The binder covered a mostly helical surface of a DUF309 domain-containing protein from Bacillaceae, where aromatic and aliphatic side chains lay among lysines and arginines.

Target sequence: MDFPLSYIKYLYHFHVDRDYFECHEVLEEYWKDHGMERNSIWVGLIQLAVSYYHYRNNNRKGAIKLMNRVLLLLQNSYLEMDRLGIHYPELIKILKDSHQKMRKNQPYKAINFPIKDKKLYILCQSYCNEKSINWGNPDTNTPVQILFKHKWRRTPNSKKHENKTSV

Starting 64-residue minibinder: MSPSLLFRDFDEAEATAKRTRRRLRRQGNNSSRALVEAFARERGVEDLSSAYAFLITVLDDLDD

Backbone model:
Amino acid sequence: MDFPLSYIKYLYHFHVDRDYFECHEVLEEYWKDHGMERNSIWVGLIQLAVSYYHYRNNNRKGAIKLMNRVLLLLQNSYLEMDRLGIHYPELIKILKDSHQKMRKNQPYKAINFPIKDKKLYILCQSYCNEKSINWGNPDTNTPVQILFKHKWRRTPNSKKHENKTSV
Amino acid sequence: MSPSLLFRDFDEAEATAKRTRRRLRRQGNNSSRALVEAFARERGVEDLSSAYAFLITVLDDLDD
């Protein structure tokens, strides 16, 4: 496989269910198993997901701090992002725009990675088509269990969300 | 990384990290390992790799 499985899972959670908490979980586990390098591109991707978790949860200060660190970490990562199938100049443009929107207190809006690798793009689209799920979910109504996953992951005994499963 | 440190307790955990680093530096201890261990103890984080992951997120000069 040309891409680590954890990276594919990260992209799925980032673009499909917008589960930024799970983005962090899957990629941090990979990072711990692969040297835990402080300046790793994996740290940048992890912090990006955490930045967007805070942005969506109205913690603008935390979102801005994390995005600042993401931009510093990724500033010299052209080759690494290229190997991960990402259009680096376009990603940096998107992240700088996101940073400015956060600083201007503009409402959260989901973003998508600019995927340029054809194999990676086909893999993402095939999985979405099989599941009848759209890549690039606009995330206008985040489910409560995802929005506050940092709470529910630790306390699974809550039964108050019975209505979510009945549609 | 501990989910609550980055997600729920971010500002409080960041303040703890900075306070712990200042304390160790006053004692003449600039060891990154000592900082990770002291921070993990104060926050009740059992996994030192998770404590390290948080510290490199909020501190610029860890390992420098």

The binder met this surface through its N-terminal loop, first and third helices, and C-terminal tail. All structures and binding effects described here were computed, not measured. Each trial made substitutions in the current lead, initially the starting binder.

## Trial 1: E14R

Glu14, in the binder's first helix, lay against target Lys65 and formed a salt bridge with it. E14R was a probable impairment to binding. No reliable pose emerged, but reversing the charge presumably turned attraction into repulsion.

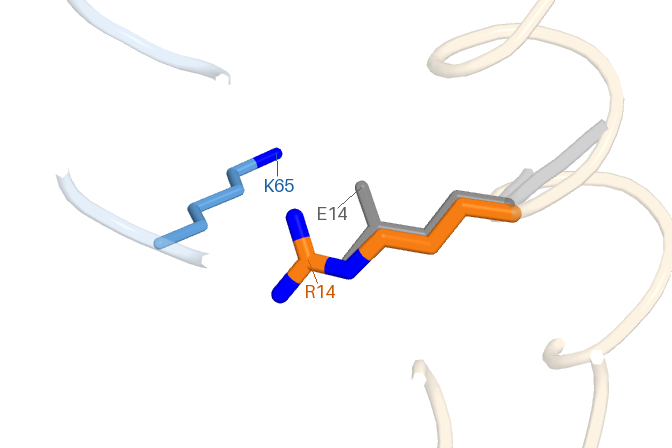
E14R overlaid on the earlier pose, with the old side chain gray, the new one orange and target Lys65 blue. These views use one predicted model apiece and draw its polar contacts as dashes; the text goes by what most predictions agree on, which may be fewer bonds.

## Trial 2: F7M

Binder loop residue Phe7 nestled against target Phe21, His24, Val50, Tyr53 and His150. F7M was predicted to outperform the starting design and became the current lead. Met7 kept all those partners except His150. Binder Ser4 gained a hydrogen bond to target His24 and binder Phe10 reached target Lys65, while binder Pro3 left target Phe21. A flexible hydrophobic side chain may have let the loop settle better.

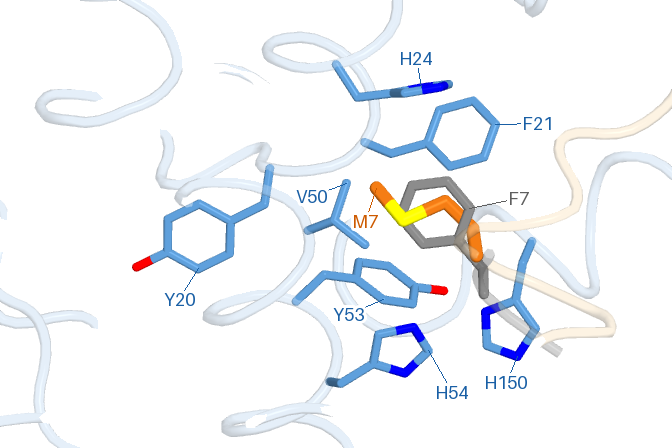
F7M among target Phe21, His24, Val50, Tyr53 and His150.

## Trial 3: E14L and K18V

These substitutions removed two binder charges beside target Lys65, the salt-bridging Glu14 and the like-charged Lys18. The modelled grip was looser than before, and the pose uncertain. Losing the bridge may have outweighed any relief from repulsion.

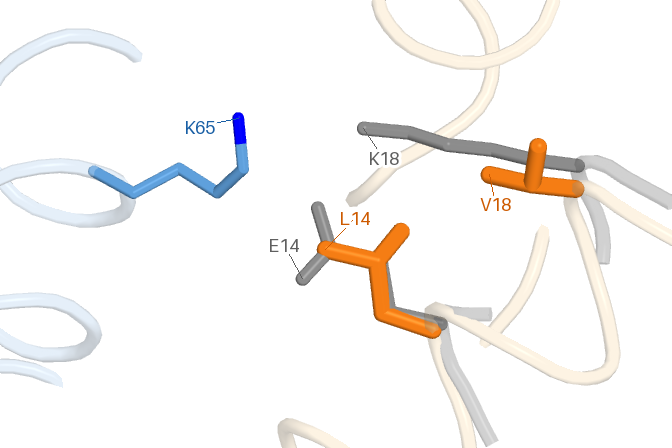
E14L and K18V beside target Lys65.

## Trial 4: F10I

Binder loop residue Phe10 rested on target His54, Gly62, Lys65 and Leu66. F10I weakened the predicted interaction. Its placement was unresolved, but a shorter, branched side chain probably could not cover this patch as the ring had.

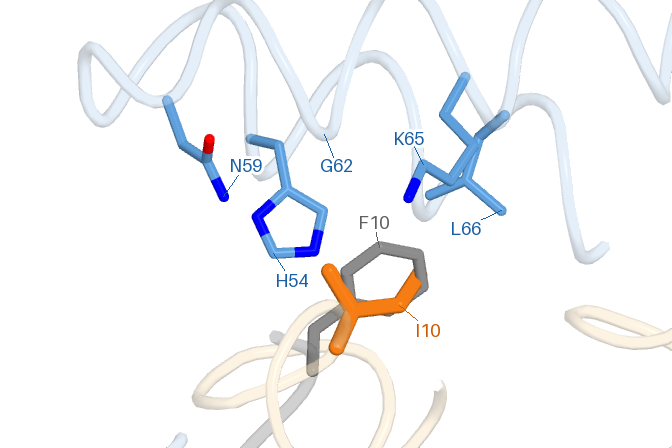
F10I with target His54, Gly62, Lys65 and Leu66.

## Trial 5: L6Q

In the same loop, Leu6 touched target Val50 and hydrogen-bonded through its backbone to target His54. The computed outcome of L6Q was a loss of binding, with no dependable pose. A polar amide was likely a poor partner for valine.

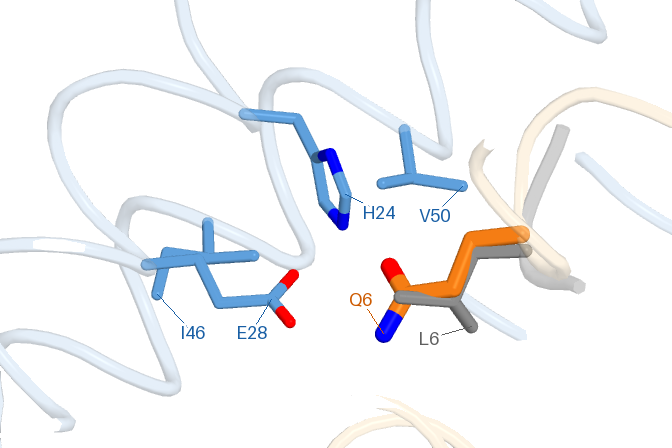
L6Q near target His24, Glu28, Ile46 and Val50.

## Trial 6: S4Y and S50W

Binder Ser4, in the loop, and Ser50, in the third helix, hydrogen-bonded to target His24 and Lys32, respectively. S4Y with S50W was a probable severe impairment. The complex could not be modelled reliably; either bulky ring may have crowded a site suited to a small hydroxyl.

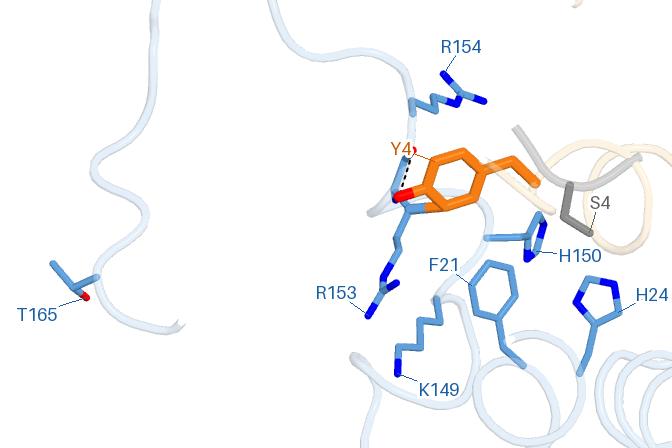
S4Y near target Phe21, His24 and His150.

## Trial 7: S2L and E14Y

Binder Ser2 had no lasting target contact, whereas Glu14 paired with target Lys65. In the prediction, S2L with E14Y underperformed the current lead. The pose was uncertain, though the missing salt bridge again offered an explanation.

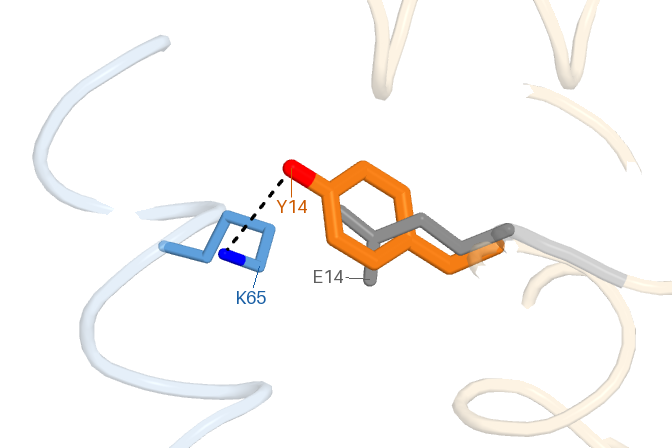
E14Y beside target Lys65.

## Trial 8: L6P and M7A

Binder Leu6 and Met7 both leaned on target Val50, with Met7 also reaching the nearby aromatic cluster. With L6P and M7A, the expected grip was far looser and no clear pose remained. The pair removed much hydrophobic surface, and proline may also have distorted the loop.

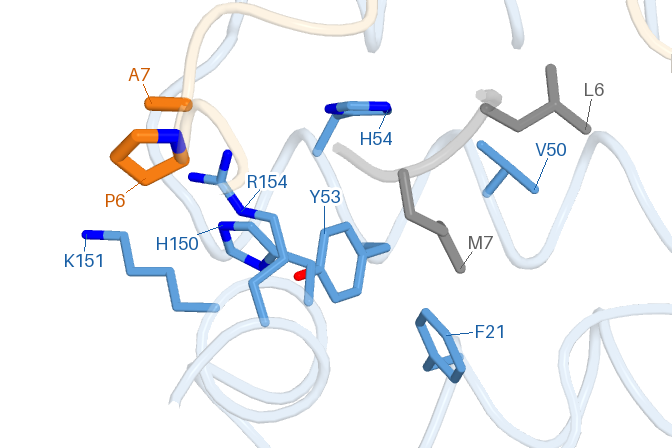
L6P and M7A overlaid on the earlier pose, near target Phe21, Val50, Tyr53 and His54.

## Trial 9: M7K

Binder Met7 sat among target Phe21, His24, Val50 and Tyr53. M7K greatly weakened the modelled interaction and left the pose in doubt. Lysine, like methionine, is long and flexible, so the likely cost was burying its charge.

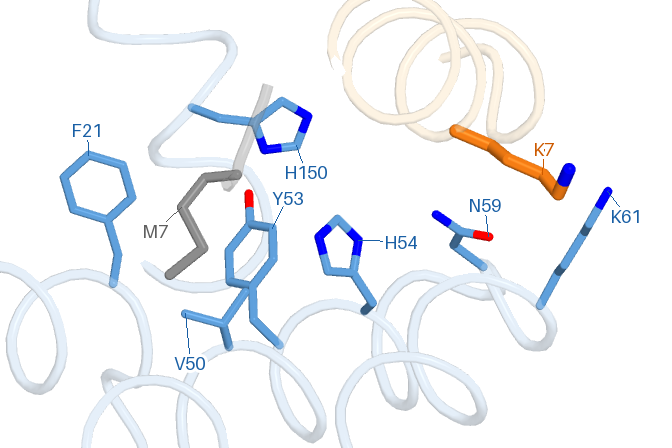
M7K overlaid on the earlier pose, near target Phe21, Val50 and Tyr53.

## Trial 10: A53N and D64E

Ala53, in the binder's third helix, touched target Trp31, while the terminal Asp64 grazed target Arg38. A53N with D64E brought a large predicted loss of binding. Asparagine may have been too polar beside the tryptophan, but without a trustworthy pose or separate variants the cause stayed open.

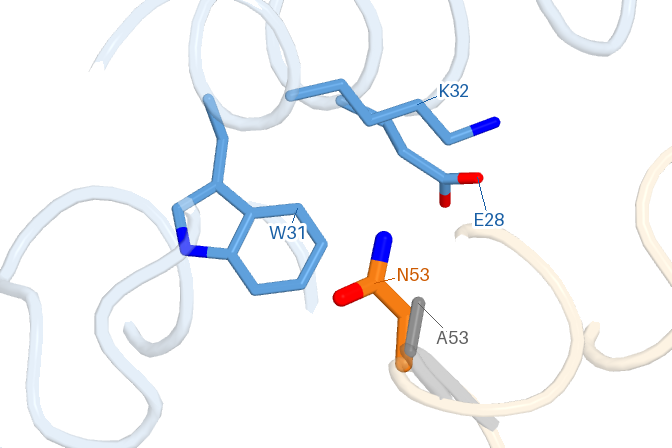
A53N overlaid on the earlier pose, near target Glu28, Trp31 and Lys32.

## Trial 11: L62M

Leu62, in the binder's tail, only brushed target Arg38. L62M was a probable wash and was not kept. Met62 made a backbone hydrogen bond to Arg38, and a backbone bond to target Arg69 passed from binder Ile56 to Val58. Neither bond involved the new side chain, which may explain the lack of effect.

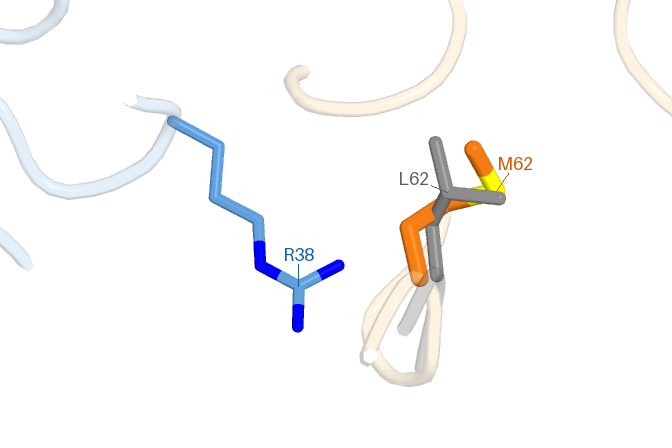
L62M beside target Arg38.

## Trial 12: M7F and Y52R

M7F restored the original ring where binder Met7 met the target's aromatic cluster, and Y52R replaced a third-helix tyrosine lying on target Trp31. The pair was computed to underperform the current lead, with no settled pose. Undoing the gain from trial 2 could have sufficed, so the effect of Y52R remained unclear.

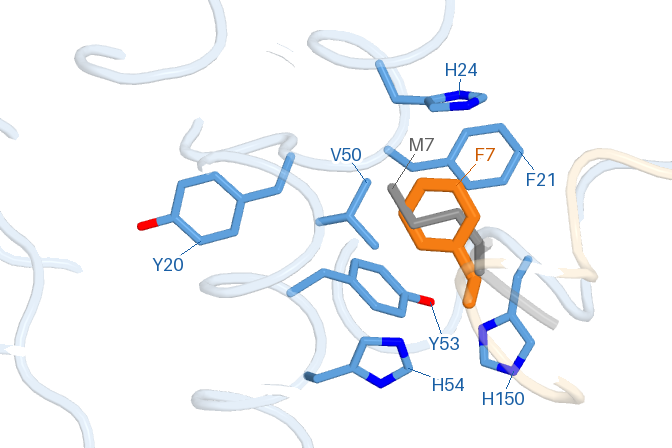
M7F among target Phe21, His24, Val50 and Tyr53.

## Trial 13: P3I and L59W

Binder Pro3 had no stable partner, and Leu59 in the tail skimmed target Arg69. With P3I and L59W, the predicted grip was far looser. No convincing pose emerged, and the sparse original contacts did not explain so large a loss.

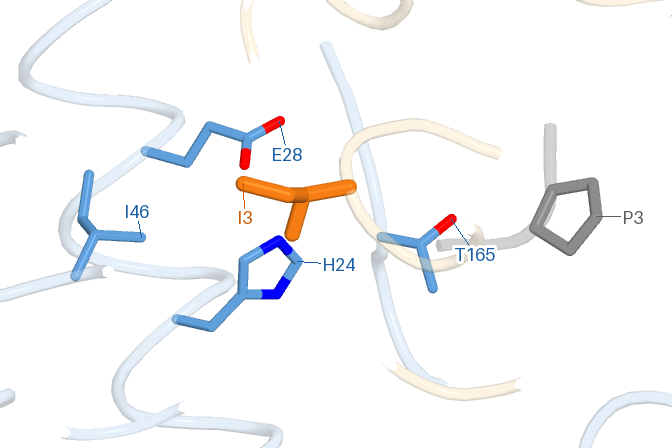
P3I overlaid on the earlier pose, near target His24, Glu28 and Ile46.

## Trial 14: D11P and E14S

In the binder's first helix, Asp11 lightly touched target Asn59 and Glu14 bridged to target Lys65. D11P with E14S sharply weakened the computed interaction, leaving the pose unresolved. Serine could not supply the salt bridge, and proline may have disturbed the backbone beside binder Phe10.

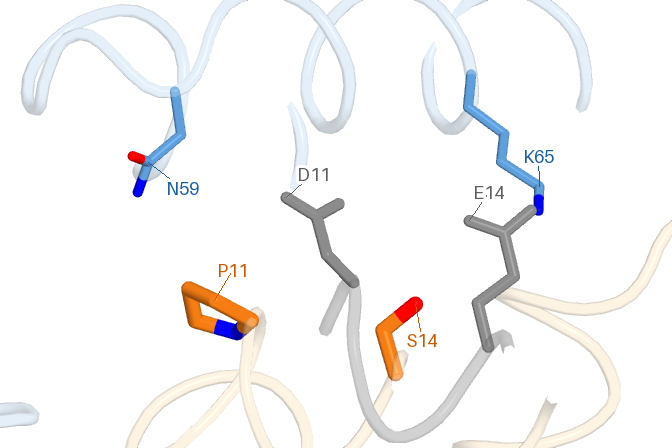
D11P and E14S with target Asn59 and Lys65.

## Trial 15: R43Y and L62F

Arg43, in the binder's second helix, made no consistent target contact, and Leu62 only just reached target Arg38. The outcome of R43Y with L62F was a predicted gain in binding, and both joined Met7 in the current lead. Tyr43 still had no regular partner, and Phe62 merely grazed Arg38. A backbone bond to target Arg69 moved from binder Ile56 to Val58, but that had also happened without benefit in trial 11. The contacts left this gain unexplained.

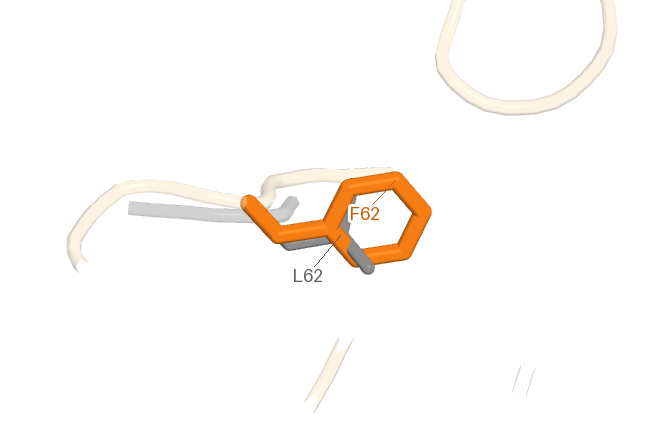
L62F, with no target residue close enough to be drawn.

## Trial 16: E14I and S49N

Binder Glu14 paired with target Lys65, while Ser49, in the third helix, hydrogen-bonded to target Lys32 and touched target Met36. E14I with S49N was a probable major impairment. The pose was unreliable, but crowding by asparagine may have compounded the loss of the salt bridge.

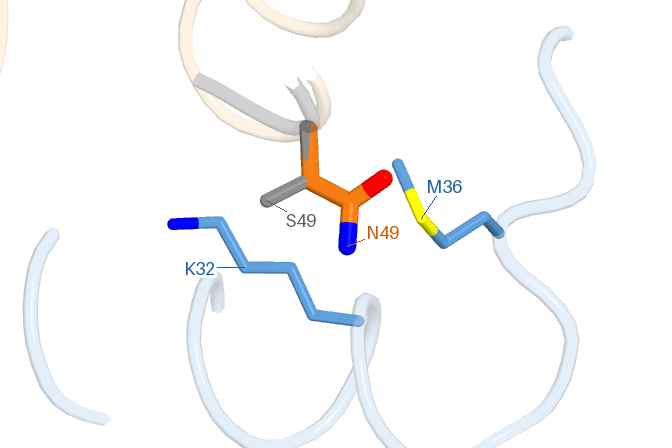
S49N beside target Lys32 and Met36.

## Trial 17: P3A and A53F

Binder Pro3 still lacked a lasting contact, and Ala53 touched only target Trp31. P3A with A53F was predicted to far outperform the current lead, and both were carried forward. Phe53 spread across target Glu28, Trp31, Val43 and Ile46, whereas Ala3 just brushed target Arg154. Binder Phe10 picked up target Gly62, binder Ser49 and Tyr52 left target Met36, and the bond to target Arg69 returned from binder Val58 to Ile56. The ring plausibly filled a largely hydrophobic hollow that alanine had left open, although neither substitution was tested alone.

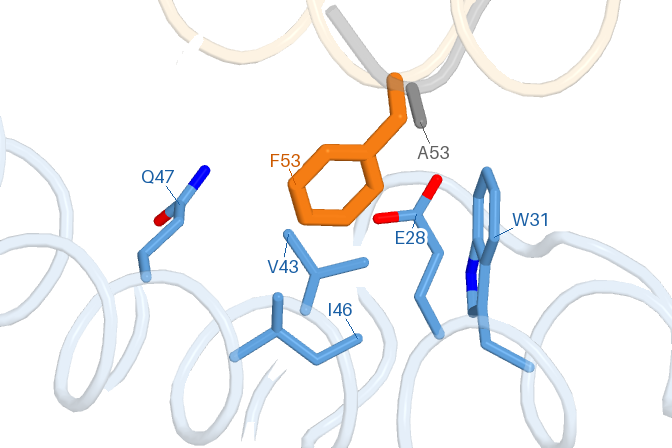
A53F among target Glu28, Trp31, Val43, Ile46 and Gln47.

## Trial 18: R8M and F10P

In the binder's loop, Arg8 made glancing contact with target His54, His150 and Pro156, and Phe10 covered target His54, Gly62, Lys65 and Leu66. With R8M and F10P, the modelled grip was far looser. The binder shifted, although Pro10 kept the same neighbours and Met8 made a backbone hydrogen bond to target His54. Binder Asp11 gained a salt bridge to target Lys65 as binder Lys18 moved clear of it, and binder Ser50 bonded to target Glu28. However, binder Met7 lost target Val50. The polar gains apparently could not repay poorer hydrophobic packing.

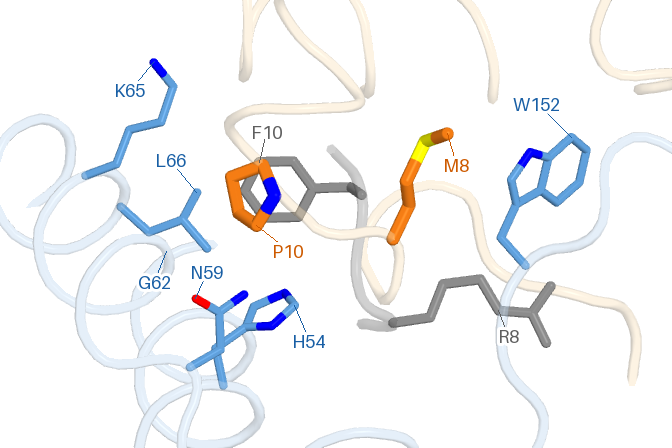
R8M and F10P near target His54, Gly62, Lys65 and Leu66, with the old binder overlaid on the new pose.

## What the predictions favored

The best design came from trial 17. It carried P3A, F7M, R43Y, A53F and L62F, had a confidently modelled interface, and was predicted to bind far better than the start.

Final sequence: MSASLLMRDFDEAEATAKRTRRRLRRQGNNSSRALVEAFAREYGVEDLSSAYFFLITVLDDFDD

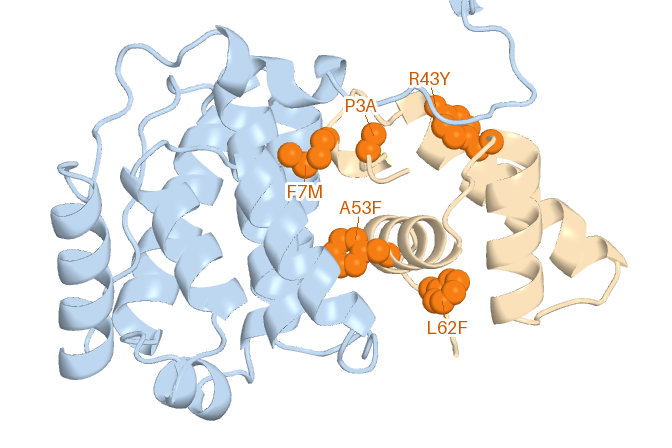
The final complex, with the target pale blue, the binder pale orange and side chains that differ from the start as orange spheres.

In the binder's N-terminal loop, the predictions favored hydrophobic anchors: Leu6 on target Val50, flexible Met7 against target Phe21 and Tyr53, and aromatic Phe10 over target Gly62 and Leu66. They also favored an acid at binder position 14 facing target Lys65, since every variant lacking Glu14 fared worse.

In the third helix, the favored arrangement put binder Tyr52 and Phe53 on target Trp31, with the phenylalanine reaching target Val43 and Ile46. Small, polar Ser49 and Ser50 sat beside target Lys32. Binder Asp47, Asp60 and Asp64 paired with target Lys32, Arg69 and Arg38, respectively, though their individual worth was untested.

The predictions argued against polar or charged replacements at binder positions 6 and 7, and against smaller side chains at position 10. More tentatively, because the evidence came from paired substitutions, they disfavored enlarging the interface serines, placing asparagine at position 53, or introducing proline at positions 6, 10 or 11.